User: How does this antibody Fv sit on its target, the 8-oxo-dGTP diphosphatase from Candidatus Roizmanbacteria?

Target: MLDKYHIVLAVGAFIVDREKRLLIVKKSPQEKIDGGLWTIPGGKVDPNEPIIDALLRETLEEVNLKIKPVRWIGEDVFESSGYFYHAQHFLCKAYQCNVTLEKNLTDYHWLKKSEVEKFEFPVNIKKRILEIL

Starting design: VH: QVQLVQSGAEVKKPGASVKVSCKASGYTYLGPIMHWVRQAPGQGLEWMGYIFLTRDYAKYHQNFKDRVTMTRDTSISTAYMELSRLRSDDTAVYYCARQGLPDDFTDFFSYWGQGTTVTVSS VL: DIVMSQSPSSLSASVGDRVTITCKSSQSLLYDFIDKNALAWYQQKPGKSPKLLIYWADKLESGVPDRFSGSGSGTDFTLTISSLQPEDFATYYCQQSLTPVTFGQGTKLEIK

Here is the predicted structure of the unmutated complex.
């Protein structure tokens, strides 16, 4: 008998450079979660995949960056399309600033605190951005 | 102690394919990536690409992307590299390699398989 | 691809000698956000797999004798063996990991 709860474990990378700018990416409008909004790199954790491995993998896939995870900053829990997401967010240092986007992302920016109101974010992501910056 | 044990030597004709295996053993976790590197006789080392051991995601060097396929079988802790449409200049020793630091992707290879000699001759 | 050029291609030396091998990259290997260079040195003996000696340009791998040292930054790097031992006669490779990995062509160190 299948589990009544469809739980998805996810990770989010709050990647900062040495000037304290935060990497944000713009999702394709076709994305189910937060399509067309600005957010941070991240994605689902695969079965049998350690969380830190998923964090490093998603960052390589989506933005082609090597990063150093620094600390866990929090968990966001939400429901979307019948799935209960548990997103684990980490503060990360970038090794370099040269971004190459995967096809599902349409833009990127290294965000300063003074620029936060210029971009549209999901509510929980914006809250965490303001806490980090 | 981590060991990478590769399959045995192979002799192939031009146009054939070869599939080399690399079995990881040991209890130390080394992160999710297995790299493949080859070395032609008397020549230097040539990086071919990598695969994630935890999912079906691979990145290939441009020189091999049309002929190489990397796969894995997590049930037996084994990665595979298959090179198709072999040419005589594919004669080389093929190595699997892994980094020693699991917390980031440094790509400094502390662990190497013993090598698999592939000879392509008509 | 970043080109890695080693010098010399080969050299002969005696036990006890100090040896230096250089490696030059076609572009800087500095991860400027962490002030570390994406460069490693390997030793390879005939019929054997490569062995990591130095990573981050100047960090000694565990179990490697301290007569081996690395230095340099940006595009110019040096491997130094302060007093050669009989087991040090081998081929040495530098490797960059800033972009998809590339290796130098190798430097063969032979007994004089």
């Amino acid at each position: 008998m299948l589990d009544k709860y469809h739980i998805v474990l996810a990770v989010g990378a709050f990647i900062v450079d040495r000037e304290k700018r935060l990497l944000i990416v713009k999702k394709s409008p076709q994305e189910k979660i937060d399509g067309g909004l600005w957010t941070i790199p991240g994605g689902k954790v695969d079965p049998n995949e350690p969380i830190i491995d998923a964090l490093l993998r998603e960052t390589l896939e989506e933005v082609n960056l090597k990063i150093k995870p620094v600390r866990w900053i929090g968990e966001d829990v939400f429901e979307s399309s019948g799935y209960f997401y548990h997103a684990q967010h980490f503060l990360c240092k970038a090794y370099q600033c040269n971004v190459t986007l995967e096809k599902n992302l349409t833009d990127y920016h290294w965000l300063k605190k003074s620029e936060v109101e210029k971009f549209e974010f999901p509510v929980n992501i914006k809250k965490r951005i303001l806490e980090i910056l | 102690q981590v060991q990478l044990v590769q399959s045995g030597a192979e002799v192939k004709k031009p146009g054939a394919s070869v599939k080399v295996s690399c079995k990881a053993s040991g209890y130390t976790y080394l992160g999710p990536i297995m790299h493949w590197v080859r070395q032609a006789p008397g020549q230097g080392l040539e990086w071919m690409g990598y695969i994630f051991l935890t999912r079906d995601y691979a990145k290939y060097h441009q020189n091999f992307k049309d002929r190489v396929t990397m796969t894995r079988d997590t049930s037996i802790s084994t990665a595979y590299m298959e090179l198709s449409r072999l040419r005589s200049d594919d004669t080389a020793v093929y190595y699997c390699a892994r980094q020693g630091l699991p917390d980031d992707f440094t790509d400094f290879f502390s662990y190497w398989g013993q090598g698999t000699t592939v000879t392509v001759s008509s | 691809d970043i080109v890695m050029s080693q010098s010399p291609s080969s050299l002969s030396a005696s036990v006890g000698d100090r040896v230096t091998i250089t490696c030059k990259s076609s572009q800087s290997l500095l991860y400027d956000f962490i002030d570390k260079n994406a460069l490693a040195w390997y030793q390879q003996k005939p019929g054997k797999s490569p062995k990591l000696l130095i990573y981050w340009a100047d960090k000694l791998e565990s179990g490697v004798p301290d007569r081996f040292s690395g230095s340099g930054s940006g595009t110019d790097f040096t491997l130094t063996i302060s007093s050669l031992q009989p087991e040090d006669f081998a081929t040495y490779y530098c490797q960059q990991s800033l972009t998809p990995v590339t290796f130098g062509q190798g430097t063969k160190l032979e007994i004089k």

Reply: The heavy chain lies along a target helix, with heavy Tyr29 at Asp53 and heavy Phe52 against Arg57 and Leu60. Heavy Asp104 and Asp107 form salt bridges with target Lys68 and Lys66, respectively. The light chain's CDR-L1 loop covers the target loops around Arg18 and Tyr95.

Numbering is sequential along each chain. All structures and binding effects here are computed and untested by experiment. Each candidate is built on the reference, meaning the best design so far, and compared with it.

User: What is the expected outcome of light Y31D?

Reply: Binding is likely impaired, so the starting design remains the reference. Light Tyr31 hydrogen-bonds to target Lys66 and rests against Tyr95 and Gln96. The candidate cannot be placed reliably, leaving its contacts unknown, but aspartate is probably too short to do the ring's work.

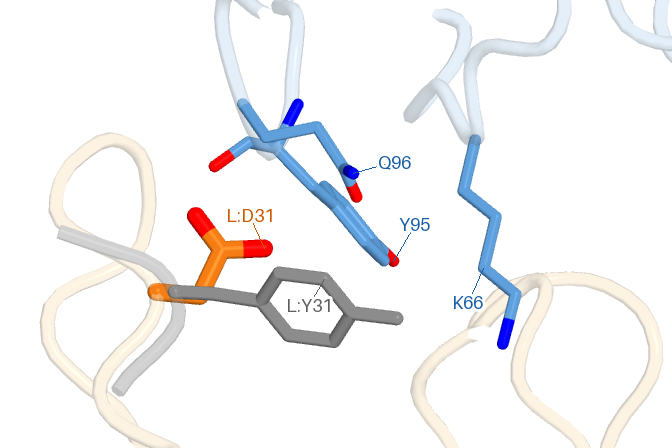
Light Y31D overlaid on the reference pose near target Lys66, Tyr95 and Gln96, with the old side chain gray, the new one orange and target residues blue. Each close-up shows one of several predicted models, with close polar atoms joined by dashes; the text counts only contacts that most of the models share.

User: Does heavy F52W bind more tightly or more loosely?

Reply: Neither; it is predicted to bind about as well, and phenylalanine stays. The larger CDR-H2 ring keeps target Arg57 and trades Leu60 for Leu56, suggesting that this helix face accepts either aromatic.

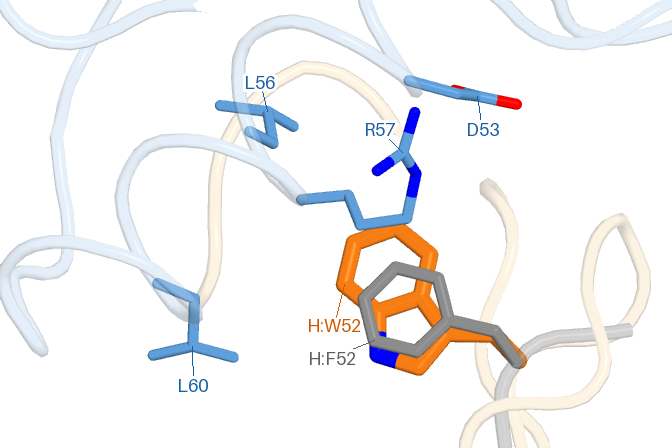
Heavy F52W beside target Asp53, Leu56, Arg57 and Leu60.

User: Does light F33N affect binding?

Reply: It seems to: predicted binding improves greatly, and this candidate becomes the reference. Phenylalanine lies against target Asp17, Arg18 and Ala94 through Cys97. Asparagine keeps Asp17 and Tyr95, hydrogen-bonds to the backbone of Arg18 and Ala94, and pairs its own backbone with that of Tyr95. Its amide probably satisfies exposed backbone groups that a phenyl ring can only cover.

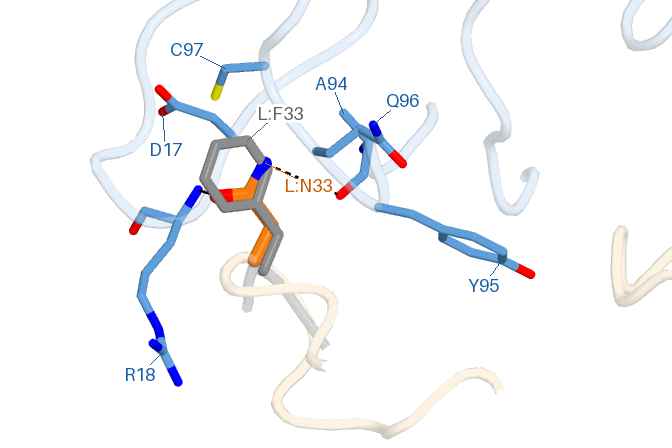
Light F33N among target Asp17, Arg18 and Ala94 through Cys97.

User: How does binding shift, if at all, with light N33M?

Reply: It shifts downward in the prediction, so asparagine stays. Methionine touches target Asp17 and Ala94 through Cys97 but gives up the hydrogen bonds to the backbone. New heavy-chain hydrogen bonds to target Glu49 and Asn64 apparently do not compensate.

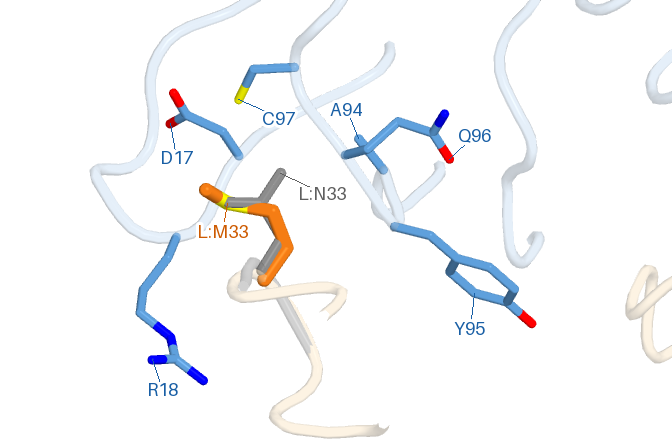
Light N33M among target Asp17, Arg18 and Ala94 through Cys97.

User: What is expected of heavy F52E/D107Q?

Reply: Binding is likely much impaired, and neither substitution is kept. The pair removes the ring against target Arg57 and Leu60 along with the charge paired with Lys66. No dependable pose shows what replaces them, and this candidate cannot separate their effects.

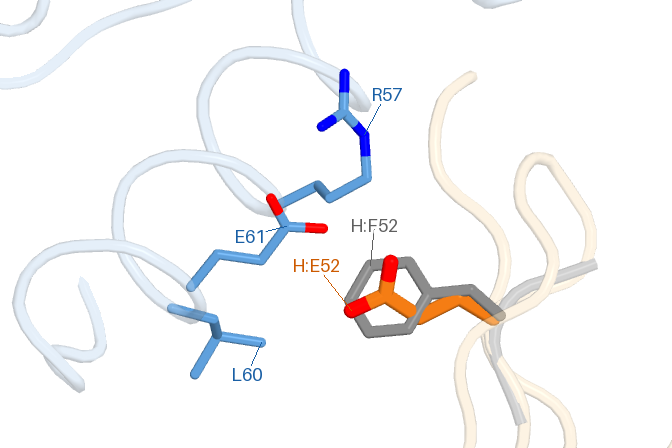
Heavy F52E overlaid on the reference pose near target Arg57, Leu60 and Glu61.

User: Is binding tighter or looser with light Y31L?

Reply: Looser, by prediction, so tyrosine stays. Leucine still meets target Tyr95 and Gln96 but cannot hydrogen-bond to Lys66, and light Asn33 loses its backbone pairing with target Tyr95. Since aspartate also falls short, the position seems to need ring and hydroxyl together.

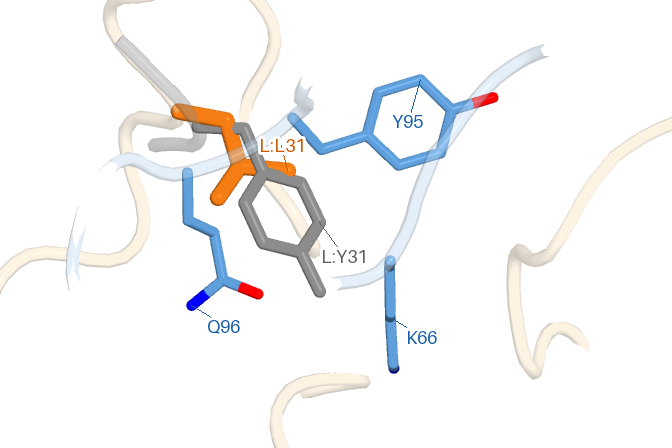
Light Y31L beside target Lys66, Tyr95 and Gln96.

User: Does heavy Y29R change binding?

Reply: It doesn't appear to in the model, and the reference stands. This CDR-H1 tyrosine touches target Pro50 and hydrogen-bonds to Asp53, whereas arginine finds no lasting partner. Those contacts may therefore contribute little.

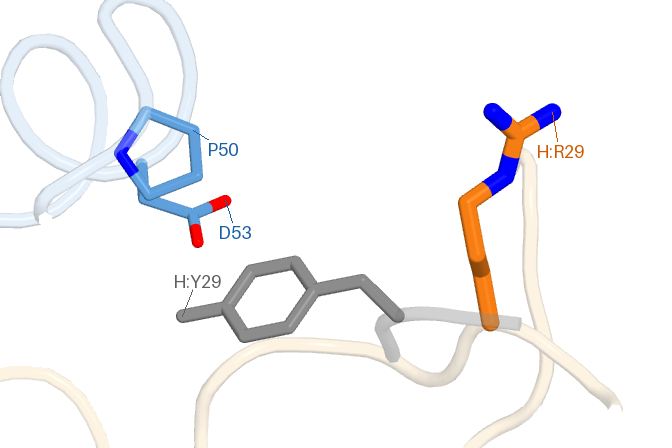
Heavy Y29R near target Pro50 and Asp53.

User: Is there any shift with heavy F105E?

Reply: Predicted binding stays about level, so the substitution is not kept. In CDR-H3, phenylalanine contacts target Leu56, Leu60 and Lys66. Glutamate loses Leu60 but hydrogen-bonds to the backbone of target Ile67, while its own backbone bonds to Tyr95. Polar gains plausibly offset lost hydrophobic contact.

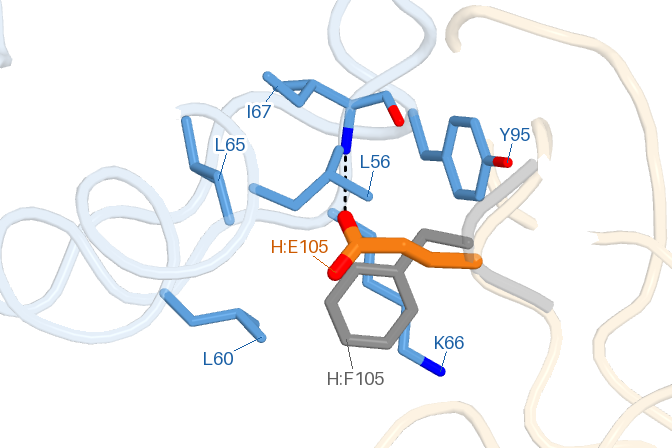
Heavy F105E with target Leu56, Leu60, Lys66, Ile67 and Tyr95.

User: What is the outlook for light I34S?

Reply: Binding is likely impaired, so isoleucine stays. It sits against target Lys93 and Tyr95, while serine only grazes Arg18 and Tyr95. Hydrogen bonds nearby change too: light Tyr31 loses target Lys66, and light Asp32 trades target Arg18 for Cys97. Hydrophobic bulk here may keep CDR-L1 seated.

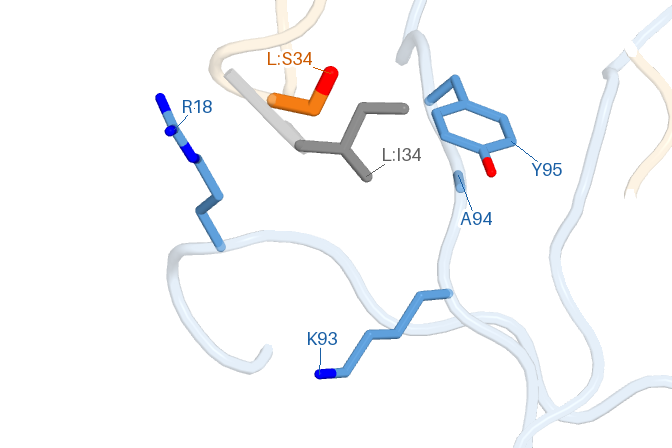
Light I34S near target Arg18, Lys93, Ala94 and Tyr95.

User: Does heavy T54K tighten or loosen binding?

Reply: Neither; computed binding is about the same, and threonine stays. It only brushes target Asp46 and Glu49, and lysine scarcely reaches Asn48. The added charge forms no salt bridge despite the nearby acids, which may be why it gains nothing.

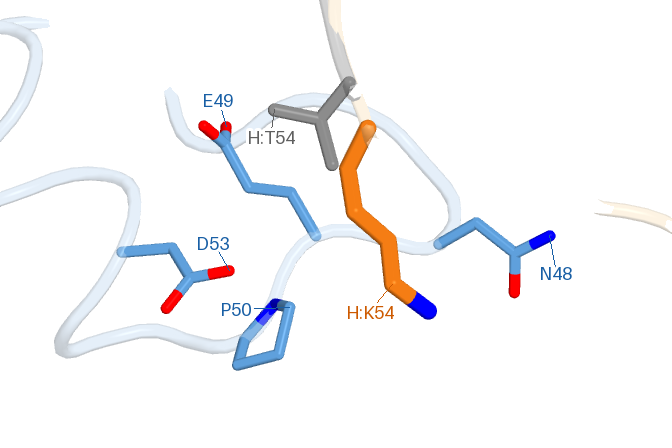
Heavy T54K near target Asn48, Glu49, Pro50 and Asp53.

User: Does heavy D107Q/light W56V affect binding?

Reply: Not appreciably, according to the prediction, and neither is carried forward. Glutamine reduces the salt bridge with target Lys66 to a glancing touch, and valine in CDR-L2 loses tryptophan's contact with target Tyr95. Heavy Thr106 and light Asp32 gain contacts with that tyrosine, perhaps compensating. This hints that F52E drives the drop with heavy F52E/D107Q, though no candidate tests it alone.

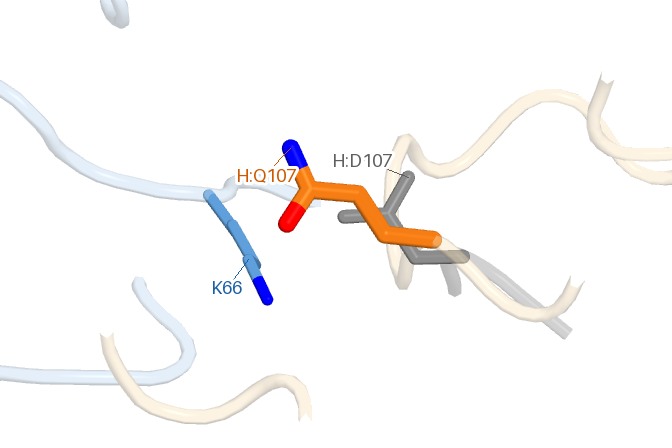
Heavy D107Q beside target Lys66.

User: Which way, if any, does heavy G31H/light N33Q move binding?

Reply: Upward, as modelled, and both substitutions enter the reference. Heavy Gly31 skims target Asp53, and histidine meets Leu56 just as lightly. Light Gln33 keeps hydrogen bonds to the backbone of target Arg18 and Tyr95, loses the one to Ala94, and extends over Gln96 and Cys97. A longer amide may combine hydrogen bonding with broader packing, but neither substitution can be credited separately.

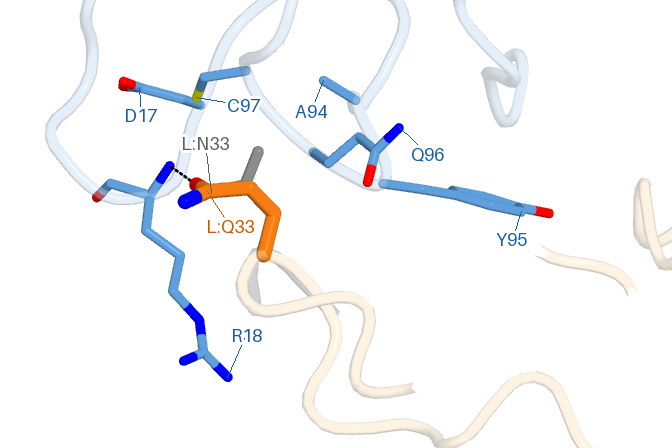
Light N33Q among target Asp17, Arg18 and Ala94 through Cys97.

User: What outcome is expected for heavy R55S?

Reply: Binding is likely improved, making this the reference. The CDR-H2 arginine forms a salt bridge with target Asp46 but also sits close to the positive Arg57. Serine hardly touches either, while neighbouring heavy Thr54 settles against target Glu49 and hydrogen-bonds to Asp53. Less repulsion and a closer fit next door probably outweigh the lost bridge.

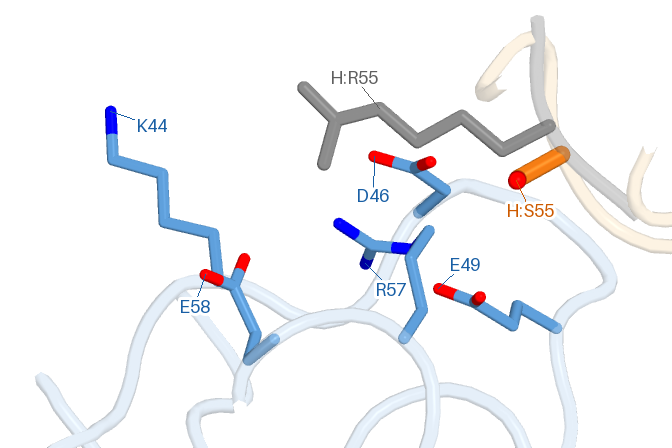
Heavy R55S near target Asp46, Glu49 and Arg57.

User: Does light I34L bind more tightly or more loosely?

Reply: Neither; it is expected to bind about as well, so isoleucine stays. Both side chains rest on target Tyr95. Taken with serine's result, this suggests that hydrophobic bulk matters more than branching.

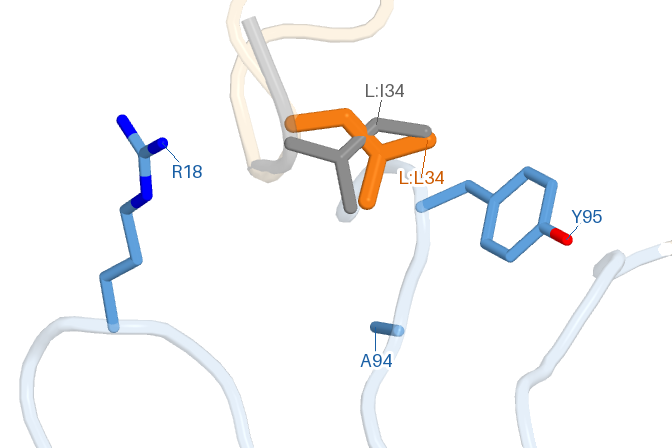
Light I34L beside target Arg18, Ala94 and Tyr95.

User: Which design comes out best overall?

Reply: The one carrying heavy G31H/R55S and light F33Q, which is predicted to bind far better than the start and has a confidently modelled interface.

Final design: VH: QVQLVQSGAEVKKPGASVKVSCKASGYTYLHPIMHWVRQAPGQGLEWMGYIFLTSDYAKYHQNFKDRVTMTRDTSISTAYMELSRLRSDDTAVYYCARQGLPDDFTDFFSYWGQGTTVTVSS VL: DIVMSQSPSSLSASVGDRVTITCKSSQSLLYDQIDKNALAWYQQKPGKSPKLLIYWADKLESGVPDRFSGSGSGTDFTLTISSLQPEDFATYYCQQSLTPVTFGQGTKLEIK

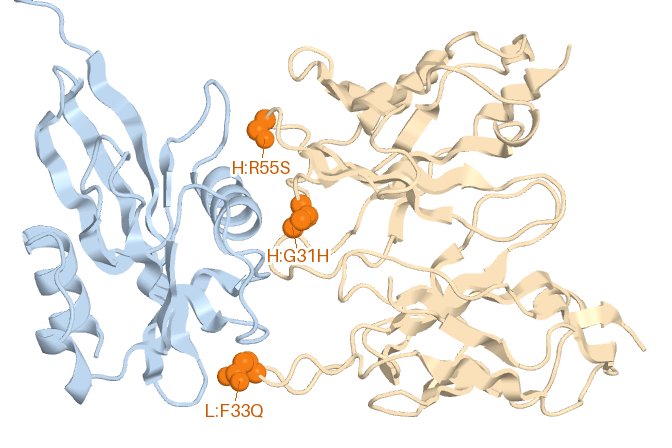
The final complex, with the target pale blue, the binder pale orange and side chains that differ from the start as orange spheres.

User: What does this target want from a binder?

Reply: The predictions favor a CDR-L1 fitted to the target loops around Arg18 and Tyr95: tyrosine at light 31, an amide that hydrogen-bonds to target backbone at light 33, and isoleucine or leucine at light 34. Along the helix, they favor an aromatic at heavy 52 and a small, neutral residue such as serine at heavy 55. Heavy 29, 54 and 105 tolerate the substitutions tried.

They disfavor aspartate or leucine at light 31, hydrophobic side chains at light 33, serine at light 34, arginine at heavy 55 beside target Arg57 and, less certainly, glutamate at heavy 52.